Mutating a nanobody against a Vibrio ester cyclase

The starting design is a 120-residue nanobody set against an ester cyclase from Vibrio. Its CDR1 and CDR2 loops sit mainly along a target helix, while CDR3 reaches across helices, strands and loops. All structures and effects described here come from computation, with no experiment behind them.

Target sequence: MSVEEVVRGFIEQVRSGKNPDLVSKYLAPVVVAHQIVSGVSEAIERTPENYREHVEEFLEAYGHFELSIEEFLVQGQKVYVRWRQDGHHEGVIYGYEPTGLELSTVGSAVYRVSENQIVDSTRESRFTKAVGSQP

Starting nanobody: QVQLQESGGGLVQPGGSLRLSCAASGSTFIFSAMGWYRQDPGKGRELVALIYKSGSANYAGSVKGRFTISRDNAKNTVYLEMSSLKPEDTAVYYCNARRYYGDNEREDFWGQGTQVTVSS

The two are predicted to dock like this:
Amino acid sequence: MSVEEVVRGFIEQVRSGKNPDLVSKYLAPVVVAHQIVSGVSEAIERTPENYREHVEEFLEAYGHFELSIEEFLVQGQKVYVRWRQDGHHEGVIYGYEPTGLELSTVGSAVYRVSENQIVDSTRESRFTKAVGSQP
Amino acid sequence: QVQLQESGGGLVQPGGSLRLSCAASGSTFIFSAMGWYRQDPGKGRELVALIYKSGSANYAGSVKGRFTISRDNAKNTVYLEMSSLKPEDTAVYYCNARRYYGDNEREDFWGQGTQVTVSS
């Protein structure tokens, strides 16, 4: 698989919630995930299993959602992706009971690929208010 | 409302052991991850260990092989077994629980902290 095919497959099959069980195809056994909290970077190790679990939590919160790739840029082993996620308020989010209304988020990430698998990521996401919905 | 209650801190000699516990109350859900941070006076908080719902764990390099994190999902409780304690492990240890709503969208809950002191 090319670097593009690895990251596109991961987004379309796993991050999308469509086939989370395929996570081990696209993620290395240990992935360094960089989190940015209040301007402070924190790196943690993720596994295919804990990432699959993460996607299942998204499905609980938003129901089945549509994930649209809005930007996809490849340079060497790195891929920048920006996406929009369109779902519904199906679970408790930040303490707010589900409303069933449309709820959109936007996100972006840089992935690094080695030996046909993602080994590193840096990610950012934000809520985007849809008409008539909020937490 | 979610509340985290730590216990098990104290004074111990170098080479000794302690077991920290943290129980969550006021939650109707199982947290995505639970863990422990520690803080020395005048420094920021440092992640010590984090455990996901599945049991997958992540450790700071300075504690690997000496500390073991575990959780009981039914009780919404996390534990930290600390062994071979060193003076540099002296810190306030804070329980953290978190729930994810996106790749960087998360809600954090914190305990009040428990003091661990390692000195002869």

Residues are numbered sequentially along each chain, without an antibody numbering scheme. The nanobody's Ser32 and Lys53 meet target Glu57, and its framework residue Tyr37 hydrogen-bonds to target Glu42. In CDR3, Arg99 and Tyr101 hold the target loop from Val92 to Tyr94, Asp103 pairs with target Arg15 and Arg123, and Asn104 lies along the target strand from Arg123 to Ser125. Each variant is made from the best design so far and compared with it.

Does Arg98Tyr, in CDR3, leave binding unchanged? Prediction: no, binding goes down. Arg98 only grazes target Gln35 and Glu42, and the tyrosine finds no lasting contact. Hydrogen bonds from Tyr101 to target Tyr62 and from Arg106 to target Gln35 also disappear, so the arginine may help position the loop. It stays.

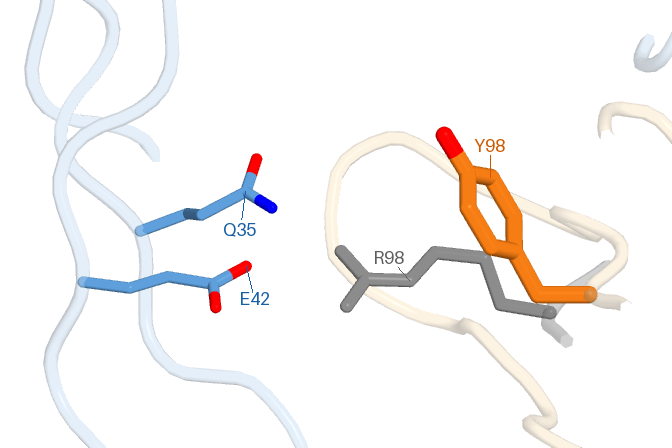
Arg98Tyr near target Gln35 and Glu42, with the old side chain in gray, the new one in orange and target residues in blue. Each close-up shows one of several predicted models, with close polar atoms joined by dashes; only those that persist from model to model count as bonds in the text.

What is the expected outcome of Asp103Gln in CDR3? Prediction: binding is likely much impaired. The aspartate forms salt bridges with target Arg15 and Arg123, and with glutamine the nanobody cannot be placed reliably. A neutral amide probably cannot replace a negative charge beside these arginines.

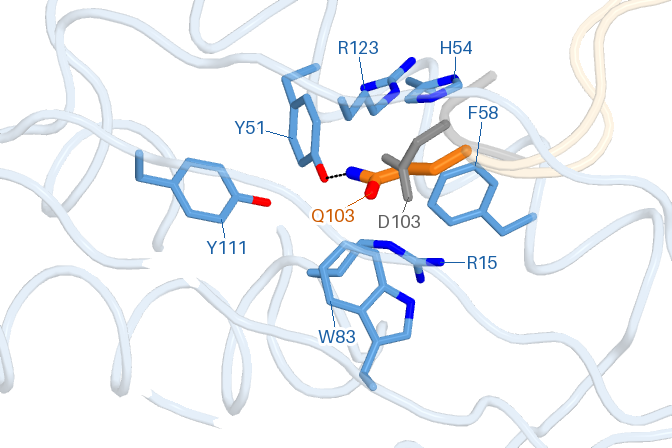
Asp103Gln among target Arg15, Tyr51, Trp83 and Arg123.

Does Tyr101Ile, also in CDR3, do anything to binding? Prediction: yes, it weakens it greatly. Tyrosine rests against target Ile93 and Tyr94 and hydrogen-bonds to the latter's backbone, while its own backbone bonds to target Tyr62. Isoleucine yields no trustworthy pose, suggesting that hydrophobicity alone is not enough here.

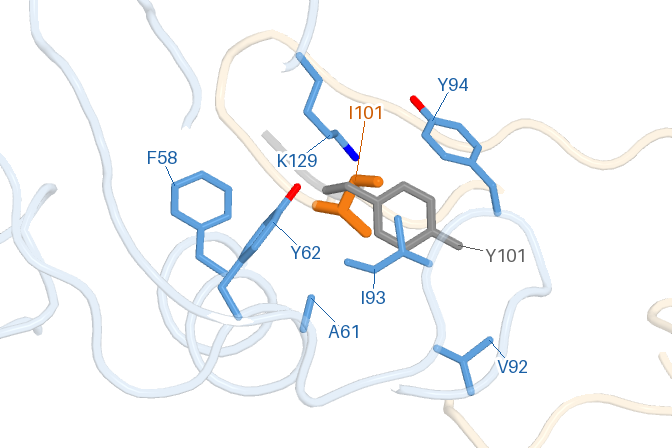
Tyr101Ile beside target Tyr62, Ile93 and Tyr94.

Is binding the same with Tyr101Asn? Prediction: no, it falls sharply. Asparagine can form hydrogen bonds, but it is short and offers no ring to target Ile93 and Tyr94. The binding position is again uncertain, plausibly because both reach and packing surface are lost.

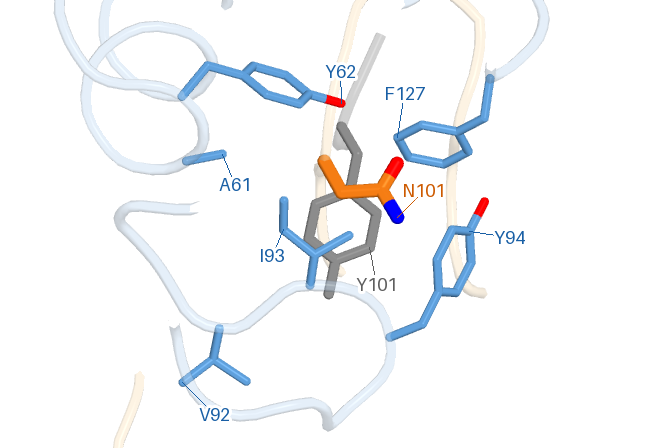
Tyr101Asn laid onto the earlier design's pose, with target Tyr62, Ile93 and Tyr94.

How does the CDR3 mutation Arg99Ser compare with the best design so far? Prediction: binding is likely far worse. Arg99 hydrogen-bonds to the backbone of target Val92, a distance serine probably cannot span. The variant has no dependable pose in which to check this, and the starting design stands.

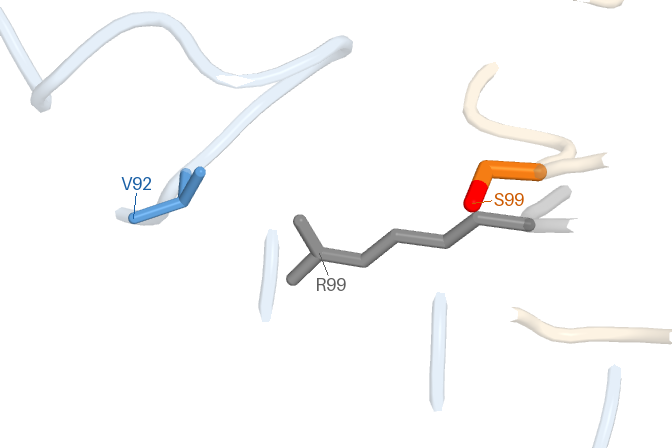
Arg99Ser next to target Val92.

Does Arg106Trp in CDR3 affect binding at all? Prediction: yes, it strengthens it. A hydrogen bond to target Gln35 gives way to a broad ring lying against target Arg123 and Ser125. The nanobody shifts, bringing Asp103 against target Trp83 and Asn104 against target Gly107, while Glu105 loses its bond to target Tyr94. The new packing may outweigh the lost bonds, and Trp106 is carried forward.

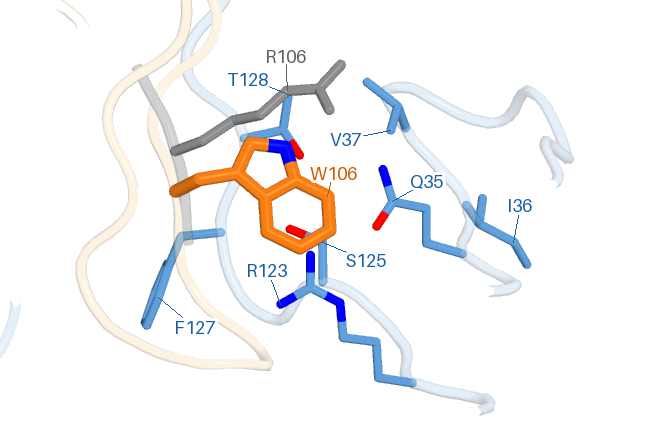
Arg106Trp with target Gln35, Val37, Arg123 and Ser125.

Do Tyr52Phe in CDR2 and Asp103Glu in CDR3 together leave binding unchanged? Prediction: no, binding goes up. Tyr52 touches target Asn50 and His54, whereas Phe52 meets target Ile44, Arg46 and Asn50. Glu103 keeps the aspartate's salt bridge to target Arg15 and hydrogen bond to target Tyr51. It loses a backbone bond to target Arg123 but now lies against both arginines. The longer acid may fit better, though the two mutations cannot be credited separately. Both are kept.

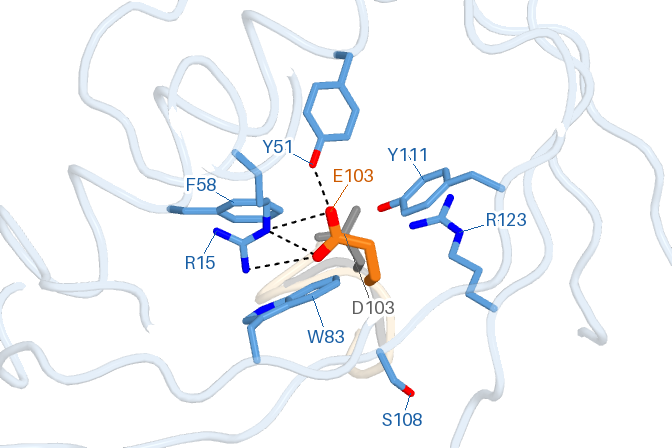
Asp103Glu among target Arg15, Tyr51, Trp83 and Arg123.

What should we expect from Trp106Arg, which restores the original residue? Prediction: binding is likely improved. The tryptophan, by now resting on target Val37 and Ser125, is replaced by an arginine that regains the bond to target Gln35 and adds a salt bridge to target Glu42. That bridge is absent from the starting design, which may explain why the preference reverses once Phe52 and Glu103 are present. This variant becomes the best design so far.

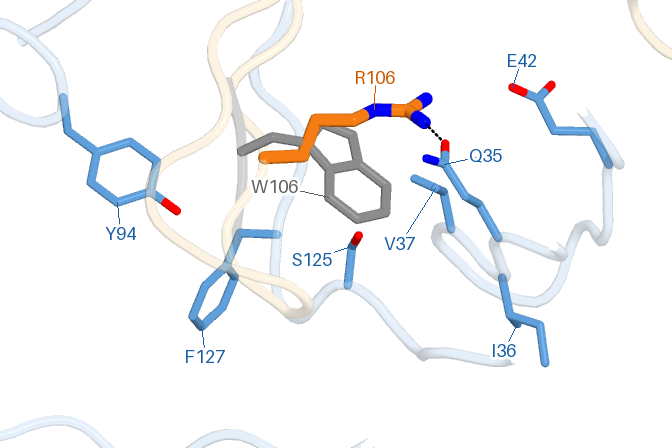
Trp106Arg with target Gln35, Val37, Glu42 and Ser125.

Do Glu103Ile and Asn104Thr, neighbors in CDR3, make any difference to binding? Prediction: yes, they weaken it severely. Isoleucine still touches target Arg15 and Tyr51 but cannot make the glutamate's salt bridge or hydrogen bond. Asn104 bonds to the target backbone at Ser108, Glu124 and Arg126, whereas threonine only leans on target Arg123, and the pose shifts. Lost polar contacts are the likely cause, with each mutation's share unknown.

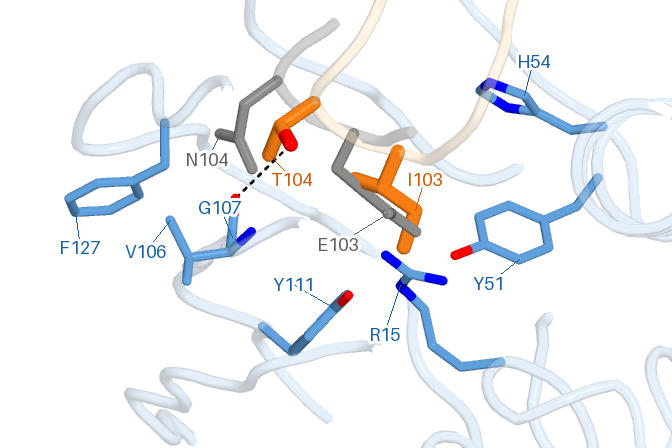
Glu103Ile and Asn104Thr near target Arg15, Tyr51 and Gly107.

Does binding hold steady with Arg99Pro? Prediction: no, it drops steeply. The hydrogen bond to target Val92 is gone, and proline sits against target Tyr94 in a different overall pose. Like serine, proline lacks arginine's reach, and its rigid ring may also reshape CDR3.

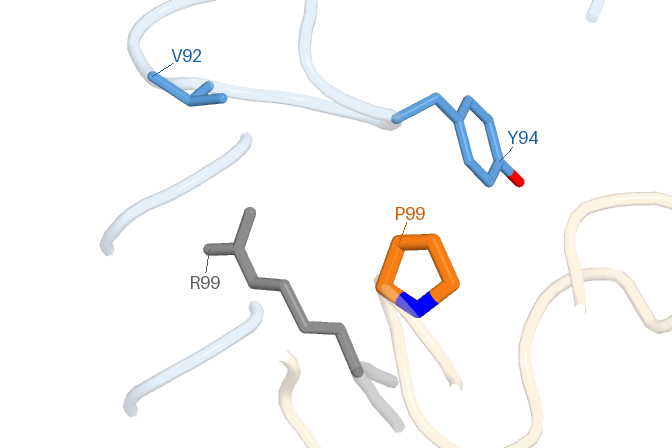
Arg99Pro beside target Val92 and Tyr94.

How is Tyr100Asn in CDR3 expected to fare? Prediction: binding is likely much weaker. Tyr100 hydrogen-bonds to target Arg46 and lies against target His54. Asparagine keeps the histidine contact and bonds to target Glu57 instead, but the nanobody moves, and Phe52 and Tyr37 lose their packing against target Arg46 and Glu42, respectively. The tyrosine seems to brace the surrounding interface.

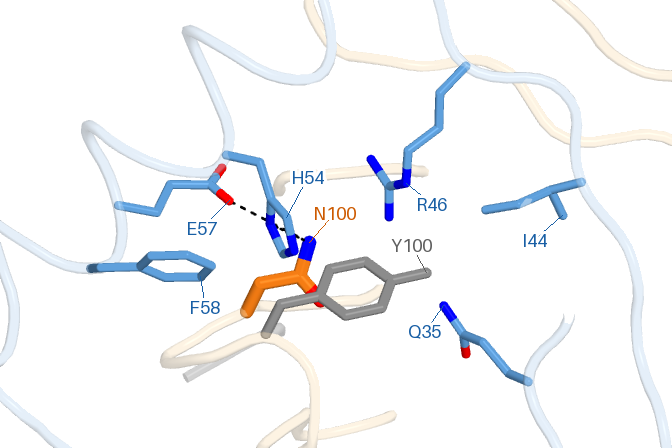
Tyr100Asn with target Arg46, His54 and Glu57.

Does the CDR3 pair Arg98Asn and Arg106Ser do anything to binding? Prediction: yes, it weakens it greatly. In the best design so far, both arginines form salt bridges with target Glu42, and Arg106 also bonds to target Gln35. With shorter, neutral residues, no reliable pose emerges. Removing positive charge around that glutamate probably matters, although the two effects are not separated.

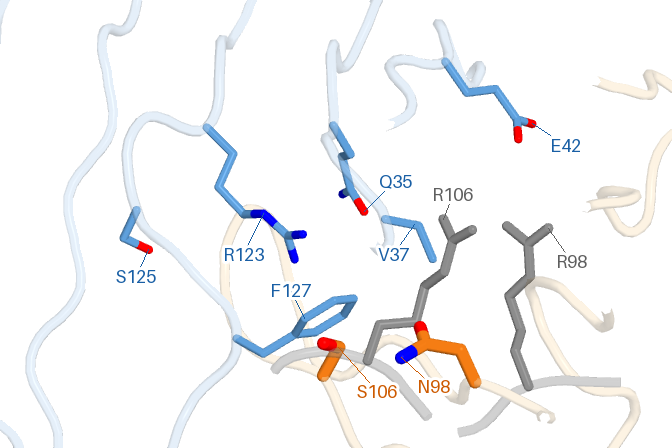
Arg98Asn and Arg106Ser near target Gln35, Val37 and Glu42.

Do Tyr101Ser and Asn104Gly leave binding as it is? Prediction: no, it goes down a long way. Of the tyrosine's partners, serine retains only target Ile93, and glycine trades the asparagine's network for a backbone bond to target Ser125. In the shifted pose, Arg99 loses its bond to target Val92, and Leu50 and Asn58 leave target Ile44. Shrinking both residues appears to loosen contacts well beyond CDR3.

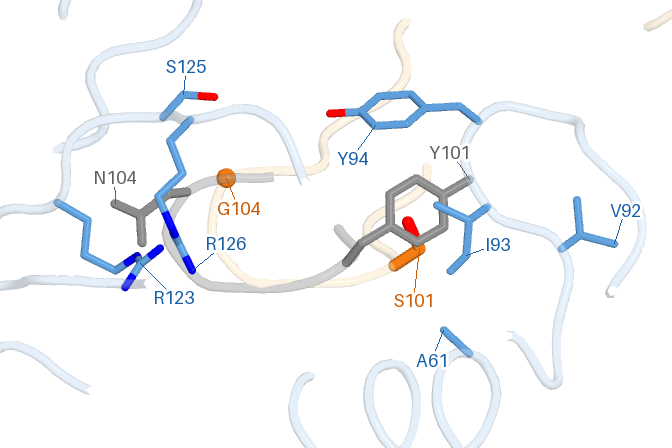
Tyr101Ser and Asn104Gly with target Ile93, Tyr94, Ser125 and Arg126.

What is the expected outcome of Phe52Ala in CDR2? Prediction: binding is likely comparable. Phenylalanine contacts target Ile44, Arg46, Asn50 and His54, while alanine merely brushes target Asn50 and Glu53. The contacts do not explain why losing the ring costs so little. With no clear gain, Phe52 stays.

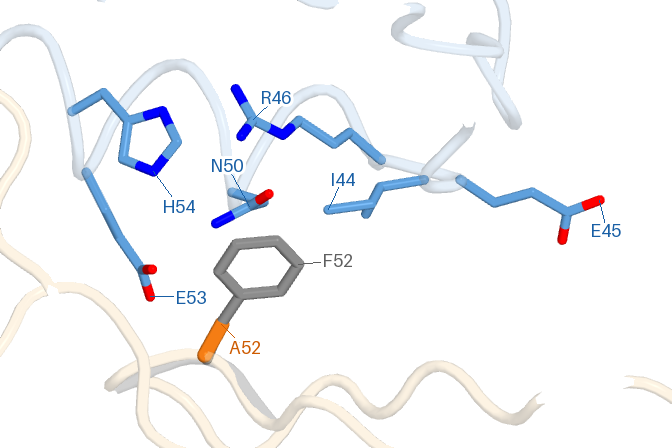
Phe52Ala beside target Ile44, Arg46, Asn50, Glu53 and His54.

Does Asn104Gly on its own affect binding? Prediction: yes, it weakens it. The bonds to the target backbone at Ser108, Glu124 and Arg126 vanish, glycine makes no stable contact, and Tyr100 loses its bond to target Arg46. Added flexibility may contribute. The loss is smaller than when Tyr101Ser accompanies it, suggesting that the serine does harm of its own.

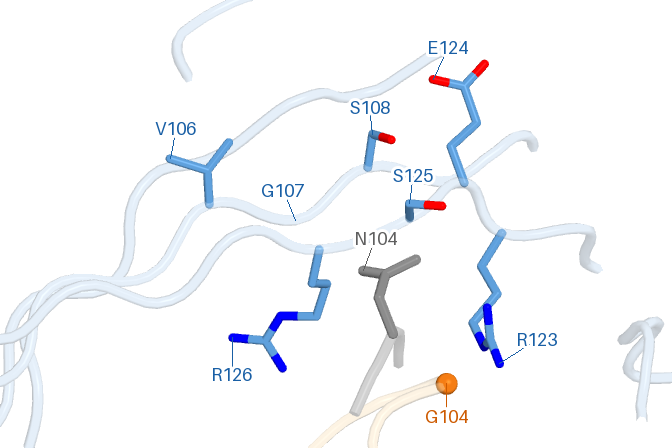
Asn104Gly with target Gly107, Ser108, Glu124 and Arg126.

Is binding unchanged by Tyr101Arg? Prediction: no, it falls heavily. Arginine is long and can donate hydrogen bonds, yet the variant has no convincing placement. A flexible, charged side chain probably suits the surface of target Tyr62, Ile93 and Tyr94 much less than an aromatic ring does.

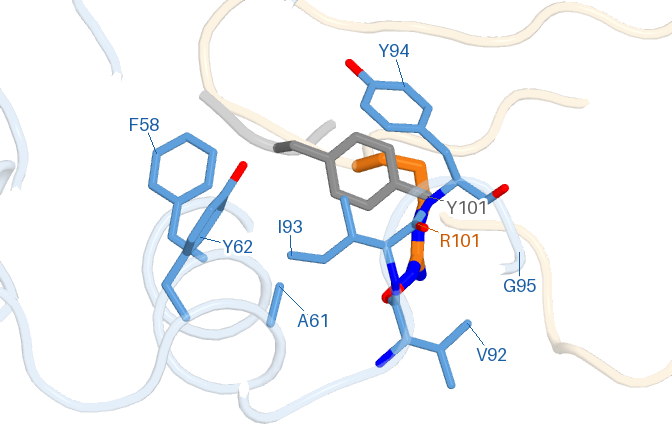
Tyr101Arg among target Tyr62, Val92, Ile93 and Tyr94.

How does Tyr101Trp compare with the best design so far? Prediction: binding is likely impaired. Tryptophan keeps contact with target Ile93 and Tyr94, adds target Ala61 and Val92, and bonds to the valine's backbone. However, it loses target Tyr62, and the bonds from Arg99 to target Val92, Asn104 to target Arg126 and Glu105 to target Tyr94 break. An aromatic ring seems to limit the damage, but this larger one may displace its neighbors.

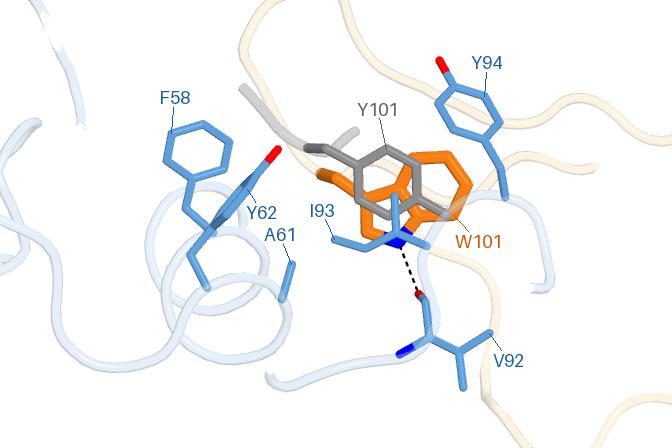
Tyr101Trp beside target Ala61, Tyr62, Val92, Ile93 and Tyr94.

The best design overall carries Tyr52Phe and Asp103Glu, with position 106 back at arginine. It is predicted to bind far better than the starting design, and its interface is modelled with confidence.

Final nanobody: QVQLQESGGGLVQPGGSLRLSCAASGSTFIFSAMGWYRQDPGKGRELVALIFKSGSANYAGSVKGRFTISRDNAKNTVYLEMSSLKPEDTAVYYCNARRYYGENEREDFWGQGTQVTVSS

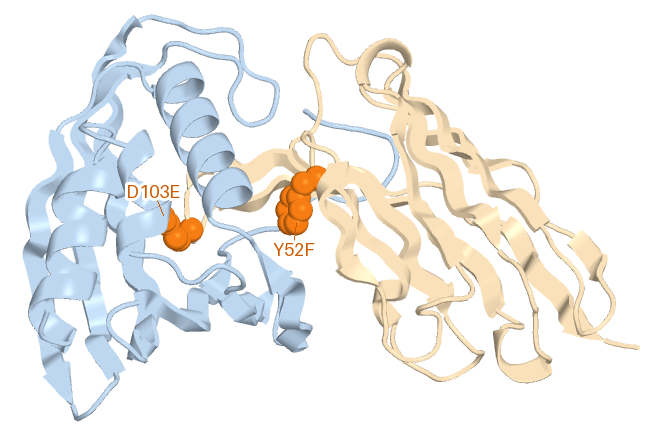
The final complex, with the target in pale blue, the nanobody in pale orange and the side chains that differ from the start as orange spheres.

Against this target, the predictions favor an interface carried by CDR3. Position 103 wants an acid facing target Arg15 and Arg123, with glutamate doing best, although it is introduced only alongside Phe52. Position 101 wants tyrosine against target Tyr62, Ile93 and Tyr94, and position 100 does well with tyrosine between target Arg46 and His54. Arg99 and Asn104 supply favored hydrogen bonds to the target's backbone. Arginines at 98 and 106 suit target Glu42, though the choice between arginine and tryptophan at 106 depends on the rest of the design. Position 52 is more forgiving and accepts alanine.

The predictions argue against neutralizing the charged CDR3 contacts, shortening Arg99 or Tyr100, placing glycine at 104, or replacing Tyr101 with something smaller, charged or bulkier.